The target is the molybdopterin synthase sulfur carrier subunit from Chitinophagaceae: MQSFFRVKGQMMETTILFFGQLTDITGKSSIVFDTTGIQDTDQLKEKLYETYPALRNSKYIIAIDKELIAQAGKIKPGATIAFLPPFSGG

The starting design is an 87-residue helical minibinder: SPFSKREILEELKEIVENGDEEEIEEAFENAQEIIDLLYEAEEETEDEEEKEELRQTAEILIQLRGEYYENDGGNREGIRRFLDFFL

Predicted starting complex, target first:
């Protein structure tokens, strides 16, 4: 509930999934991450690197809400985000 | 377009959930041909929204095949999680 008399940002949590070798790097297949104030996946990455430094040097691609993204994507309330190892097409 | 993301991924999910090892392996072997057909359809389509859906479907299948073969088909739970995310 937002205050009518004081400015307060909405709390936002995002489910983040890790696939493949990324689960070994983070030690998790899924986390619920505080994304309050985080507007896009570039900002998300920087926050994740604070908790999981090895992720910074890992190769991955990102998907948001059932779609792969090629560039930074906006993070909306209720979004689910996946980090996947990149694989080349045949 | 005869190539719907939902239809393709739901069929693959059904095979992964209900098929035997040979059926699953065959499905992932055949997925390469489907990927090629999706890129062909994408090149032939002028509608930008349809082009994007075709490209997305192909890219999702590429990642899913990679996940399957990296674990020699032994990570069925990972494959199921993957499919659930994109469906």
């Amino acid at each position: 509930m937002q205050s009518f008399f004081r400015v307060k940002g909405q709390m936002m949590e995002t489910t983040i999934l890790f696939f493949g070798q990324l689960t070994d790097i983070t030690g998790k297949s899924s986390i619920v991450f505080d994304t309050t104030g985080i507007q896009d996946t570039d900002q998300l990455k920087e926050k994740l690197y604070e908790t999981y430094p090895a992720l910074r040097n890992s190769k991955y691609i990102i998907a948001i809400d059932k779609e792969l993204i090629a560039q930074a994507g906006k993070i909306k309330p209720g979004a689910t985000i996946a980090f996947l190892p990149p694989f080349s097409g045949g | 377009s005869p190539f719907s993301k939902r239809e393709i991924l739901e069929e693959l999910k059904e095979i992964v959930e209900n098929g035997d090892e040979e059926e699953i392996e065959e499905a992932f072997e055949n997925a390469q041909e489907i990927i090629d057909l999706l890129y062909e359809a994408e090149e032939e389509t002028e509608d930008e929204e349809e082009k994007e859906e075709l490209r997305q479907t192909a890219e999702i299948l590429i990642q899913l095949r990679g996940e399957y073969y990296e674990n020699d088909g032994g990570n069925r739970e990972g494959i199921r999680r993957f499919l659930d995310f994109f469906l």

The site spans target strands carrying L17 to F19, I61, A63 and T80 to L84, loops around G20 and D65 to L68, and the C-terminal tail from P85 onward. The binder meets it mainly with helices 3 and 4. All structures and binding effects described here are inferred by computation, and none has been observed experimentally. Each design makes one change to the current lead, initially the starting sequence, and is judged against it.

G66W, in binder helix 3, gives a far poorer predicted binder. The glycine only grazes target F87, and with tryptophan in its place the complex can no longer be modelled with confidence. The likely explanation is that the helix lies too close to the target's tail to admit a large ring. The glycine stays.

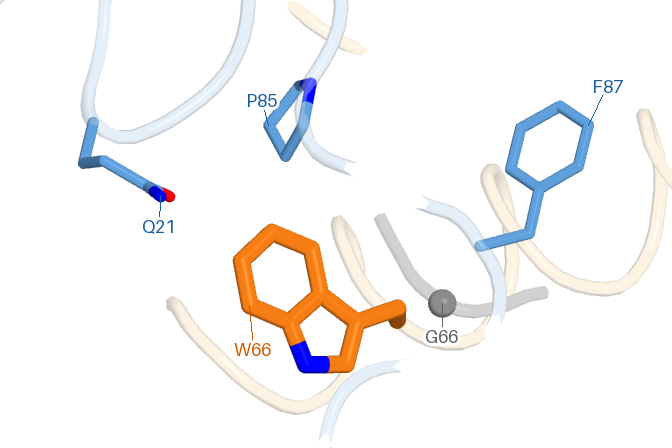
G66W near target Q21, P85 and F87, with the old side chain in gray, the new one in orange and target residues in blue. Here and below, any dashes link polar atoms that lie close in one sampled model; the text counts only contacts that most of the models share.

F85I, in helix 4, is expected to hurt badly. The binder's phenylalanine nestles among target L17, A63, I64, K66 and T80 to A82, whereas the isoleucine version finds no reliable binding mode. Isoleucine is hydrophobic too, but shorter and branched near the backbone, so it probably cannot fill the space a flat ring occupies. The change is dropped.

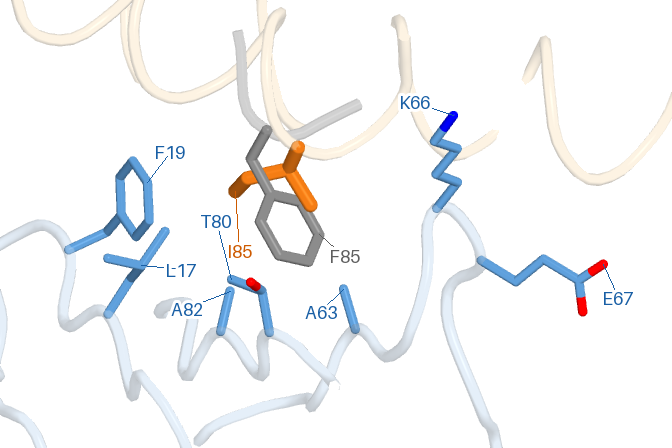
F85I with target L17, F19, A63, K66, E67, T80 and A82.

With I62N in helix 3, the design is expected to be a weaker binder. Isoleucine rests against F87, S88 and G89 of the target's tail, and asparagine makes no lasting contact. Binder Q63 gains a hydrogen bond to the backbone of target P85, but binder E67 loses its own to target G20. The tail seems to favor a nonpolar surface here, and isoleucine is kept.

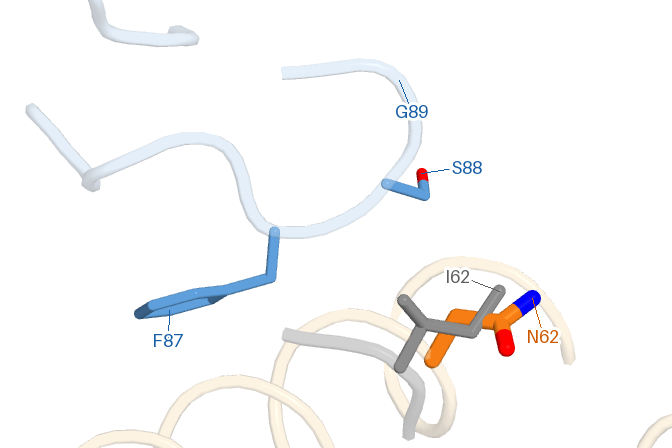
I62N beside target F87, S88 and G89.

Shortening binder E67, in helix 3, with E67D is expected to hurt. Glutamate hydrogen-bonds to the backbone of target G20, while aspartate merely brushes G20 and F87. The charge is the same, so the missing methylene, and the reach it provides, is the probable cause. Glutamate remains.

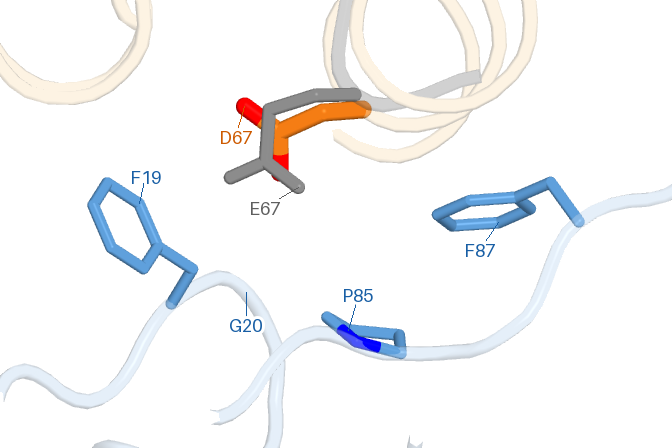
E67D with target F19, G20, P85 and F87.

F82M, in helix 4, yields a better predicted binder. Methionine lies against target F19 and L84, just as phenylalanine does. Nearby, binder Q63 picks up target L84, and binder F85 loses touch with target I81. A flexible hydrophobic chain may let the two surfaces settle together more comfortably than a rigid ring, though the contacts alone do not establish that. This design becomes the current lead.

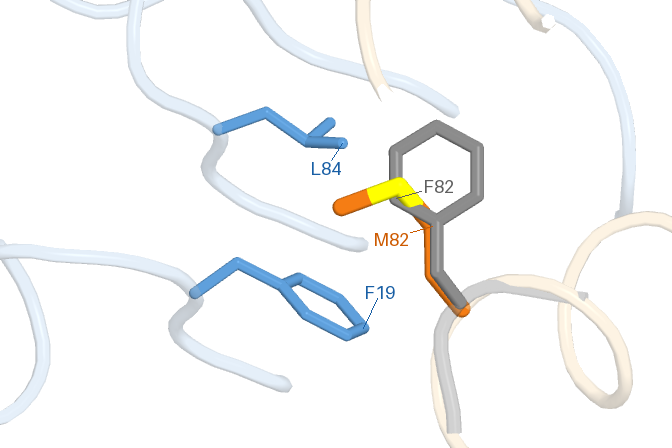
F82M against target F19 and L84.

F85Y leaves predicted binding about the same. Tyrosine keeps most of the ring's contacts in the pocket and adds hydrogen bonds to the backbone of target A63, D65, K66 and T80. However, binder E52 comes close to the like-charged target E67, and binder F86 loses contact with that same residue. Those costs, or the price of stripping water from a hydroxyl, may cancel the new bonds. The current lead keeps phenylalanine.

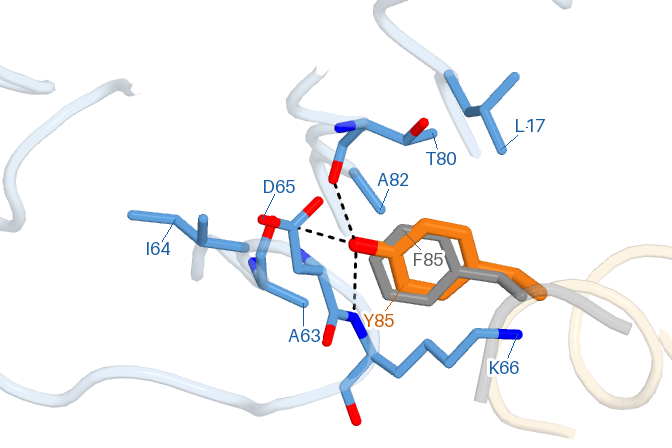
F85Y among target L17, A63, I64, D65, K66, T80 and A82.

N71Y, in helix 3, is expected to help. Asparagine has no consistent partner on the target, whereas tyrosine reaches G20, Q21, P85 and F87. The larger aromatic side chain appears to bridge the target's G20 loop and its tail, covering surface the binder had left unused. It joins M82 in the current lead.

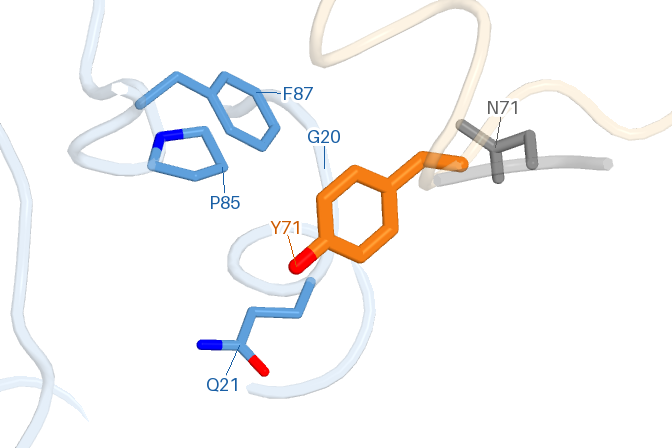
N71Y with target G20, Q21, P85 and F87.

The helix 3 change E59G produces a better predicted binder. Both glutamate and glycine only skim target L68, so direct contact does not explain it. What shifts is binder Q63, whose hydrogen bond moves from the backbone of target F87 to that of P85. Glycine usually destabilizes a helix, but removing bulk or charge here may allow a closer fit. The change is carried forward.

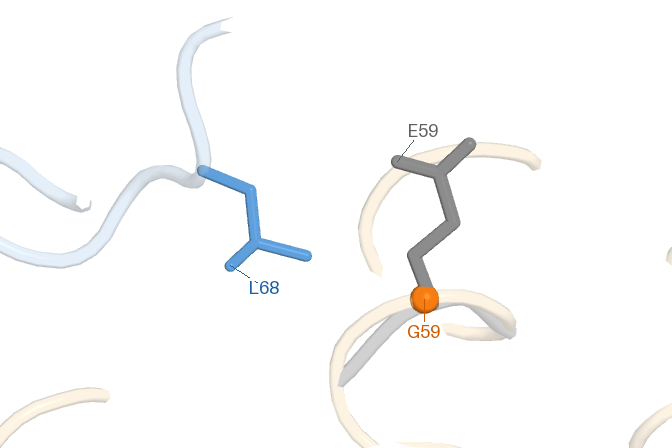
E59G next to target L68.

Q32R, in helix 2, makes no real difference to predicted binding. Glutamine grazes target G89 and arginine grazes G90, at the very tip of the tail. Neither seems to engage it enough to matter, and the current lead stands.

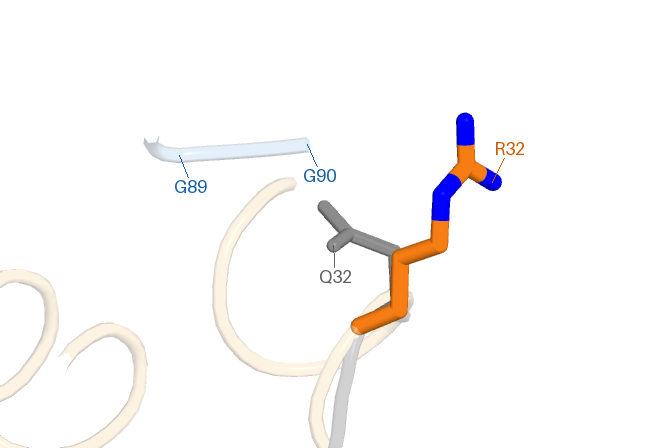
Q32R near target G89 and G90.

R65M, in helix 3, is expected to give a weaker binder. Arginine has no persistent target contact, and methionine gains one with F87. But binder I62 lets go of target S88 and G89, and binder Y71 trades its packing against target Q21 for a hydrogen bond to that residue's backbone. The new contact may come at the price of displacing the tail, so arginine is retained.

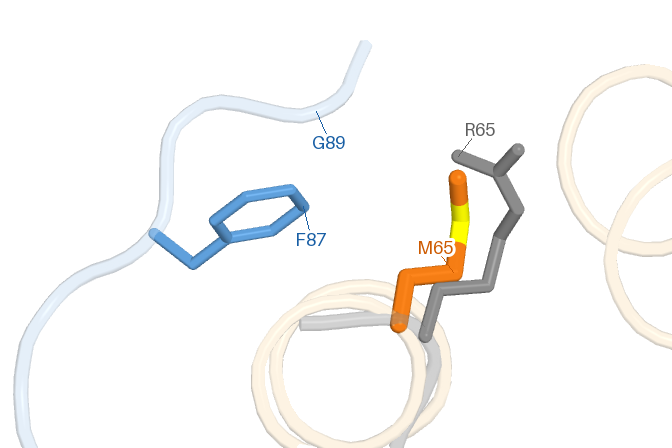
R65M with target F87 and G89.

Reversing a charge in helix 3 with E53R is predicted to be roughly neutral. Neither side chain holds on to the target, which suggests that charge matters little at this position. The change is not adopted.

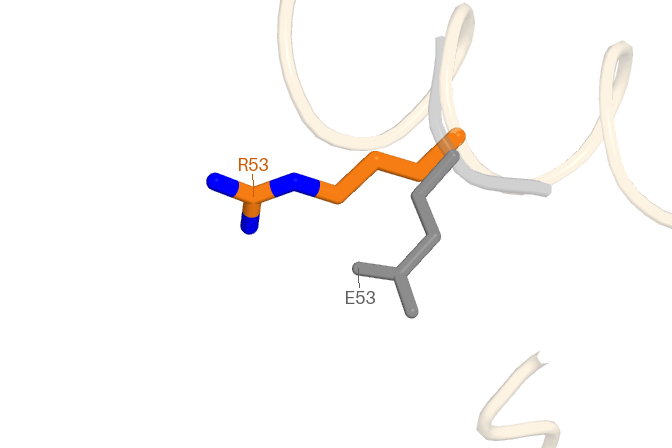
E53R, with no target residue close enough to be drawn.

Q63A, also in helix 3, makes a poorer predicted binder. Glutamine sits against target I61, L84 and F87 and hydrogen-bonds to the backbone of P85, while alanine manages only a glancing contact with F87. Binder E67 gains target F19, but binder I62 loses target S88 and G89, and binder E70 loses target F87. Glutamine appears to hold the tail in place for its neighbors, and it stays.

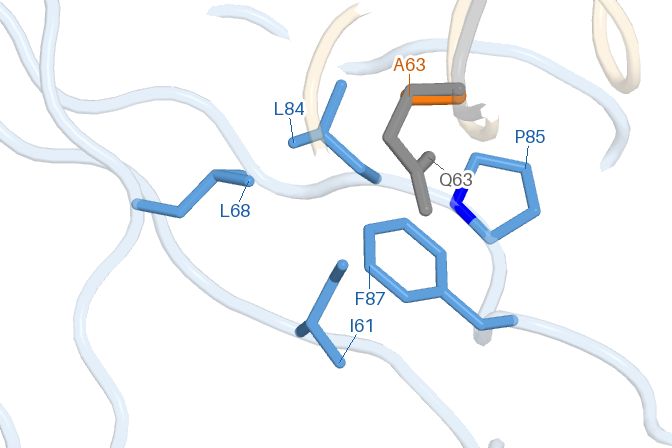
Q63A with target I61, L68, L84, P85 and F87.

G66M is expected to hurt. Where the binder's glycine just brushes target F87, methionine presses against P85. Meanwhile binder I62 loses target S88 and G89, and binder Q63 loses target I61. As with tryptophan, though less severely, added bulk seems to disturb the close approach of helix 3 to the tail. Glycine is kept.

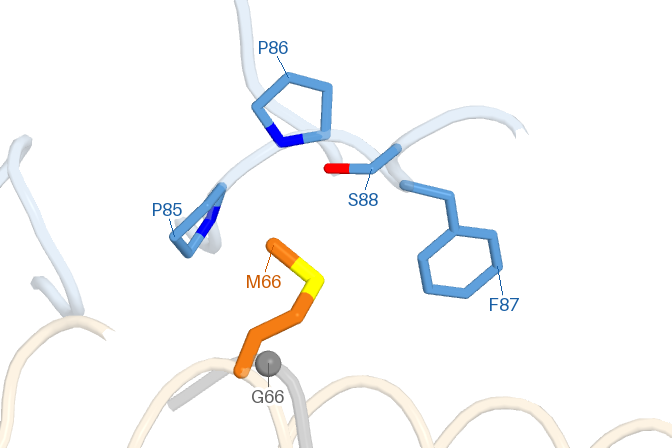
G66M beside target P85, P86, F87 and S88.

Removing a hydroxyl with Y71F gives a poorer predicted binder. In the current lead, tyrosine contacts target G20, Q21 and F87, and phenylalanine retains only G20. No hydrogen bond is seen for this tyrosine, so its hydroxyl may contribute through extra reach or by orienting the ring at a partly polar edge. Tyrosine remains.

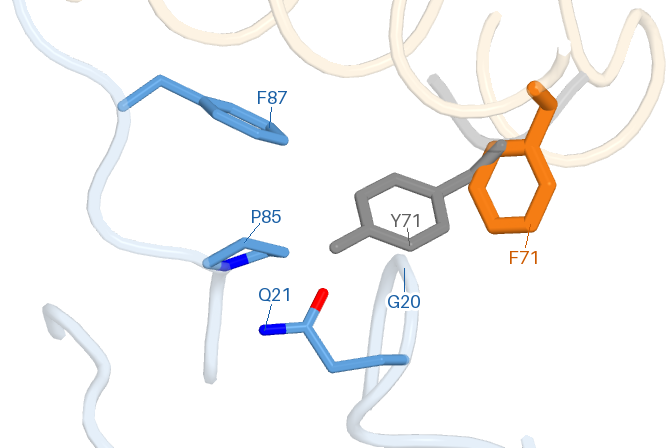
Y71F with target G20, Q21, P85 and F87.

E23D, in helix 2, has essentially no effect on predicted binding. It swaps one acidic residue for another away from the interface, and neither engages the target. The current lead is unchanged.

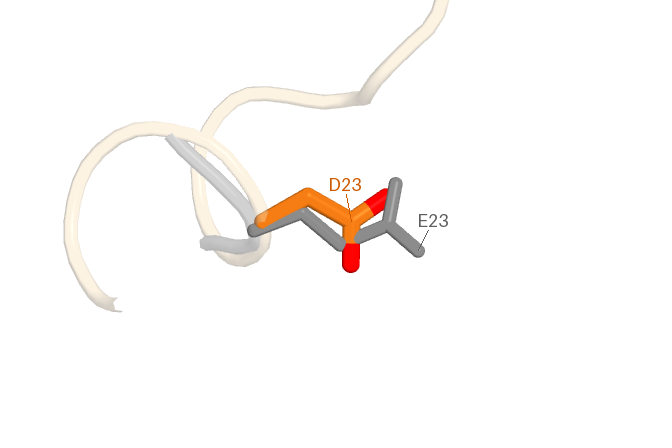
E23D, which has no target residue near enough to show.

The reversion Y71N is expected to be a weaker binder. Tyrosine's contacts with target G20, Q21 and F87 disappear, and asparagine offers nothing durable in return. This agrees with both earlier comparisons at the position: tyrosine seems to span a gap that the shorter side chains cannot. The reversion is discarded.

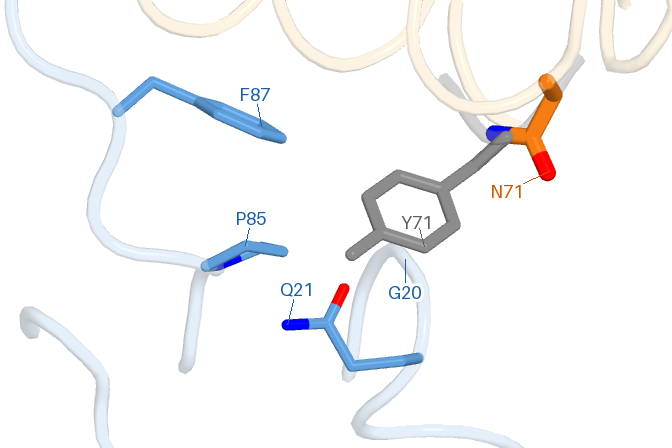
Y71N near target G20, Q21, P85 and F87.

R81F, in helix 4, is expected to hurt. Arginine lies along target F19 and S29 and hydrogen-bonds to the backbone of F18 and S29. Phenylalanine keeps the packing and adds target L17, but cannot make those bonds, and binder F85 also loses target D65. Exposed backbone at this edge probably needs a polar partner more than extra hydrophobic cover. Arginine stays.

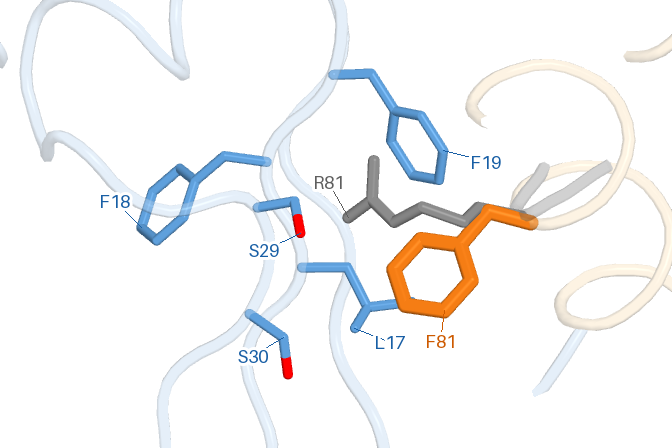
R81F with target L17, F18, F19, S29 and S30.

At the binder's C-terminus, L87M leaves predicted binding much as it was. Both residues hydrogen-bond to target K66 through their own backbone, which should depend little on the side chain. Binder F86 loses contact with target E67 at no evident cost, and leucine is retained.

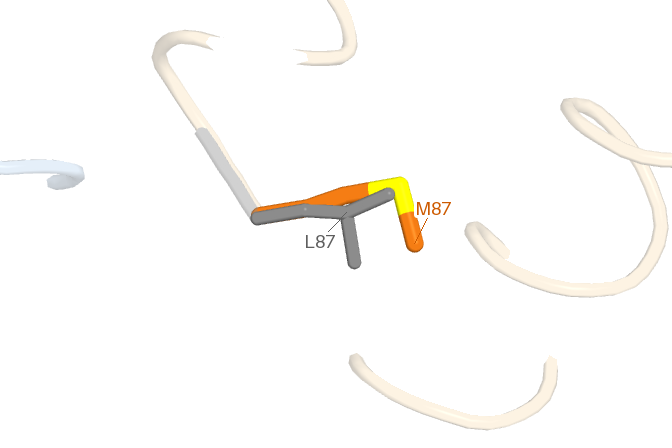
L87M, shown without any target residues because none is close enough.

The best design overall carries E59G, N71Y and F82M. It is a far better predicted binder than the start, with a confidently modelled interface: SPFSKREILEELKEIVENGDEEEIEEAFENAQEIIDLLYEAEEETEDEEEKEELRQTAGILIQLRGEYYEYDGGNREGIRRMLDFFL

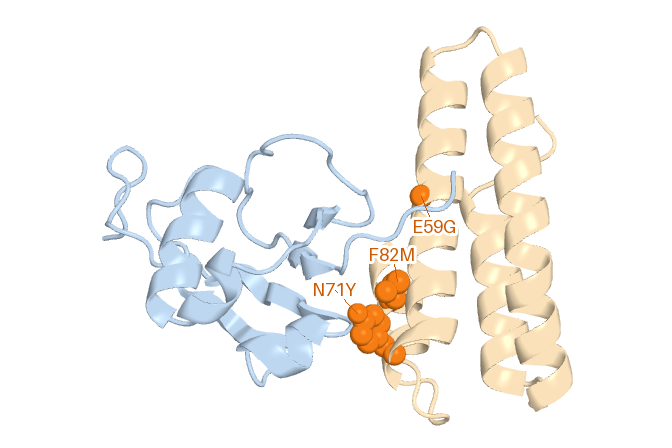
The final complex, with the target in pale blue, the binder in pale orange and side chains that differ from the start as orange spheres.

On helix 4, the predictions favor an aromatic ring at binder position 85, either phenylalanine or tyrosine, in the pocket lined by target L17, A63, K66, T80 and A82. They prefer methionine to phenylalanine at 82, over target F19 and L84, and arginine at 81 to bond with the target backbone. Binder K5, Q56, I60 and F86 also contact the target's K66 to L68 stretch, but their preferences are untested.

On helix 3, they favor a close fit to the target's tail and G20 loop: nonpolar isoleucine at 62, glutamine at 63 for both packing and a hydrogen bond to the target backbone, full-length glutamate at 67, tyrosine at 71, and glycine at 59 and 66. The things to avoid are bulk at binder position 66, isoleucine at 85, shorter side chains at 63, 67 or 71, and hydrophobic replacements for the arginines at 65 and 81. Around this tail, a new contact is expected to help only if it spares those already in place.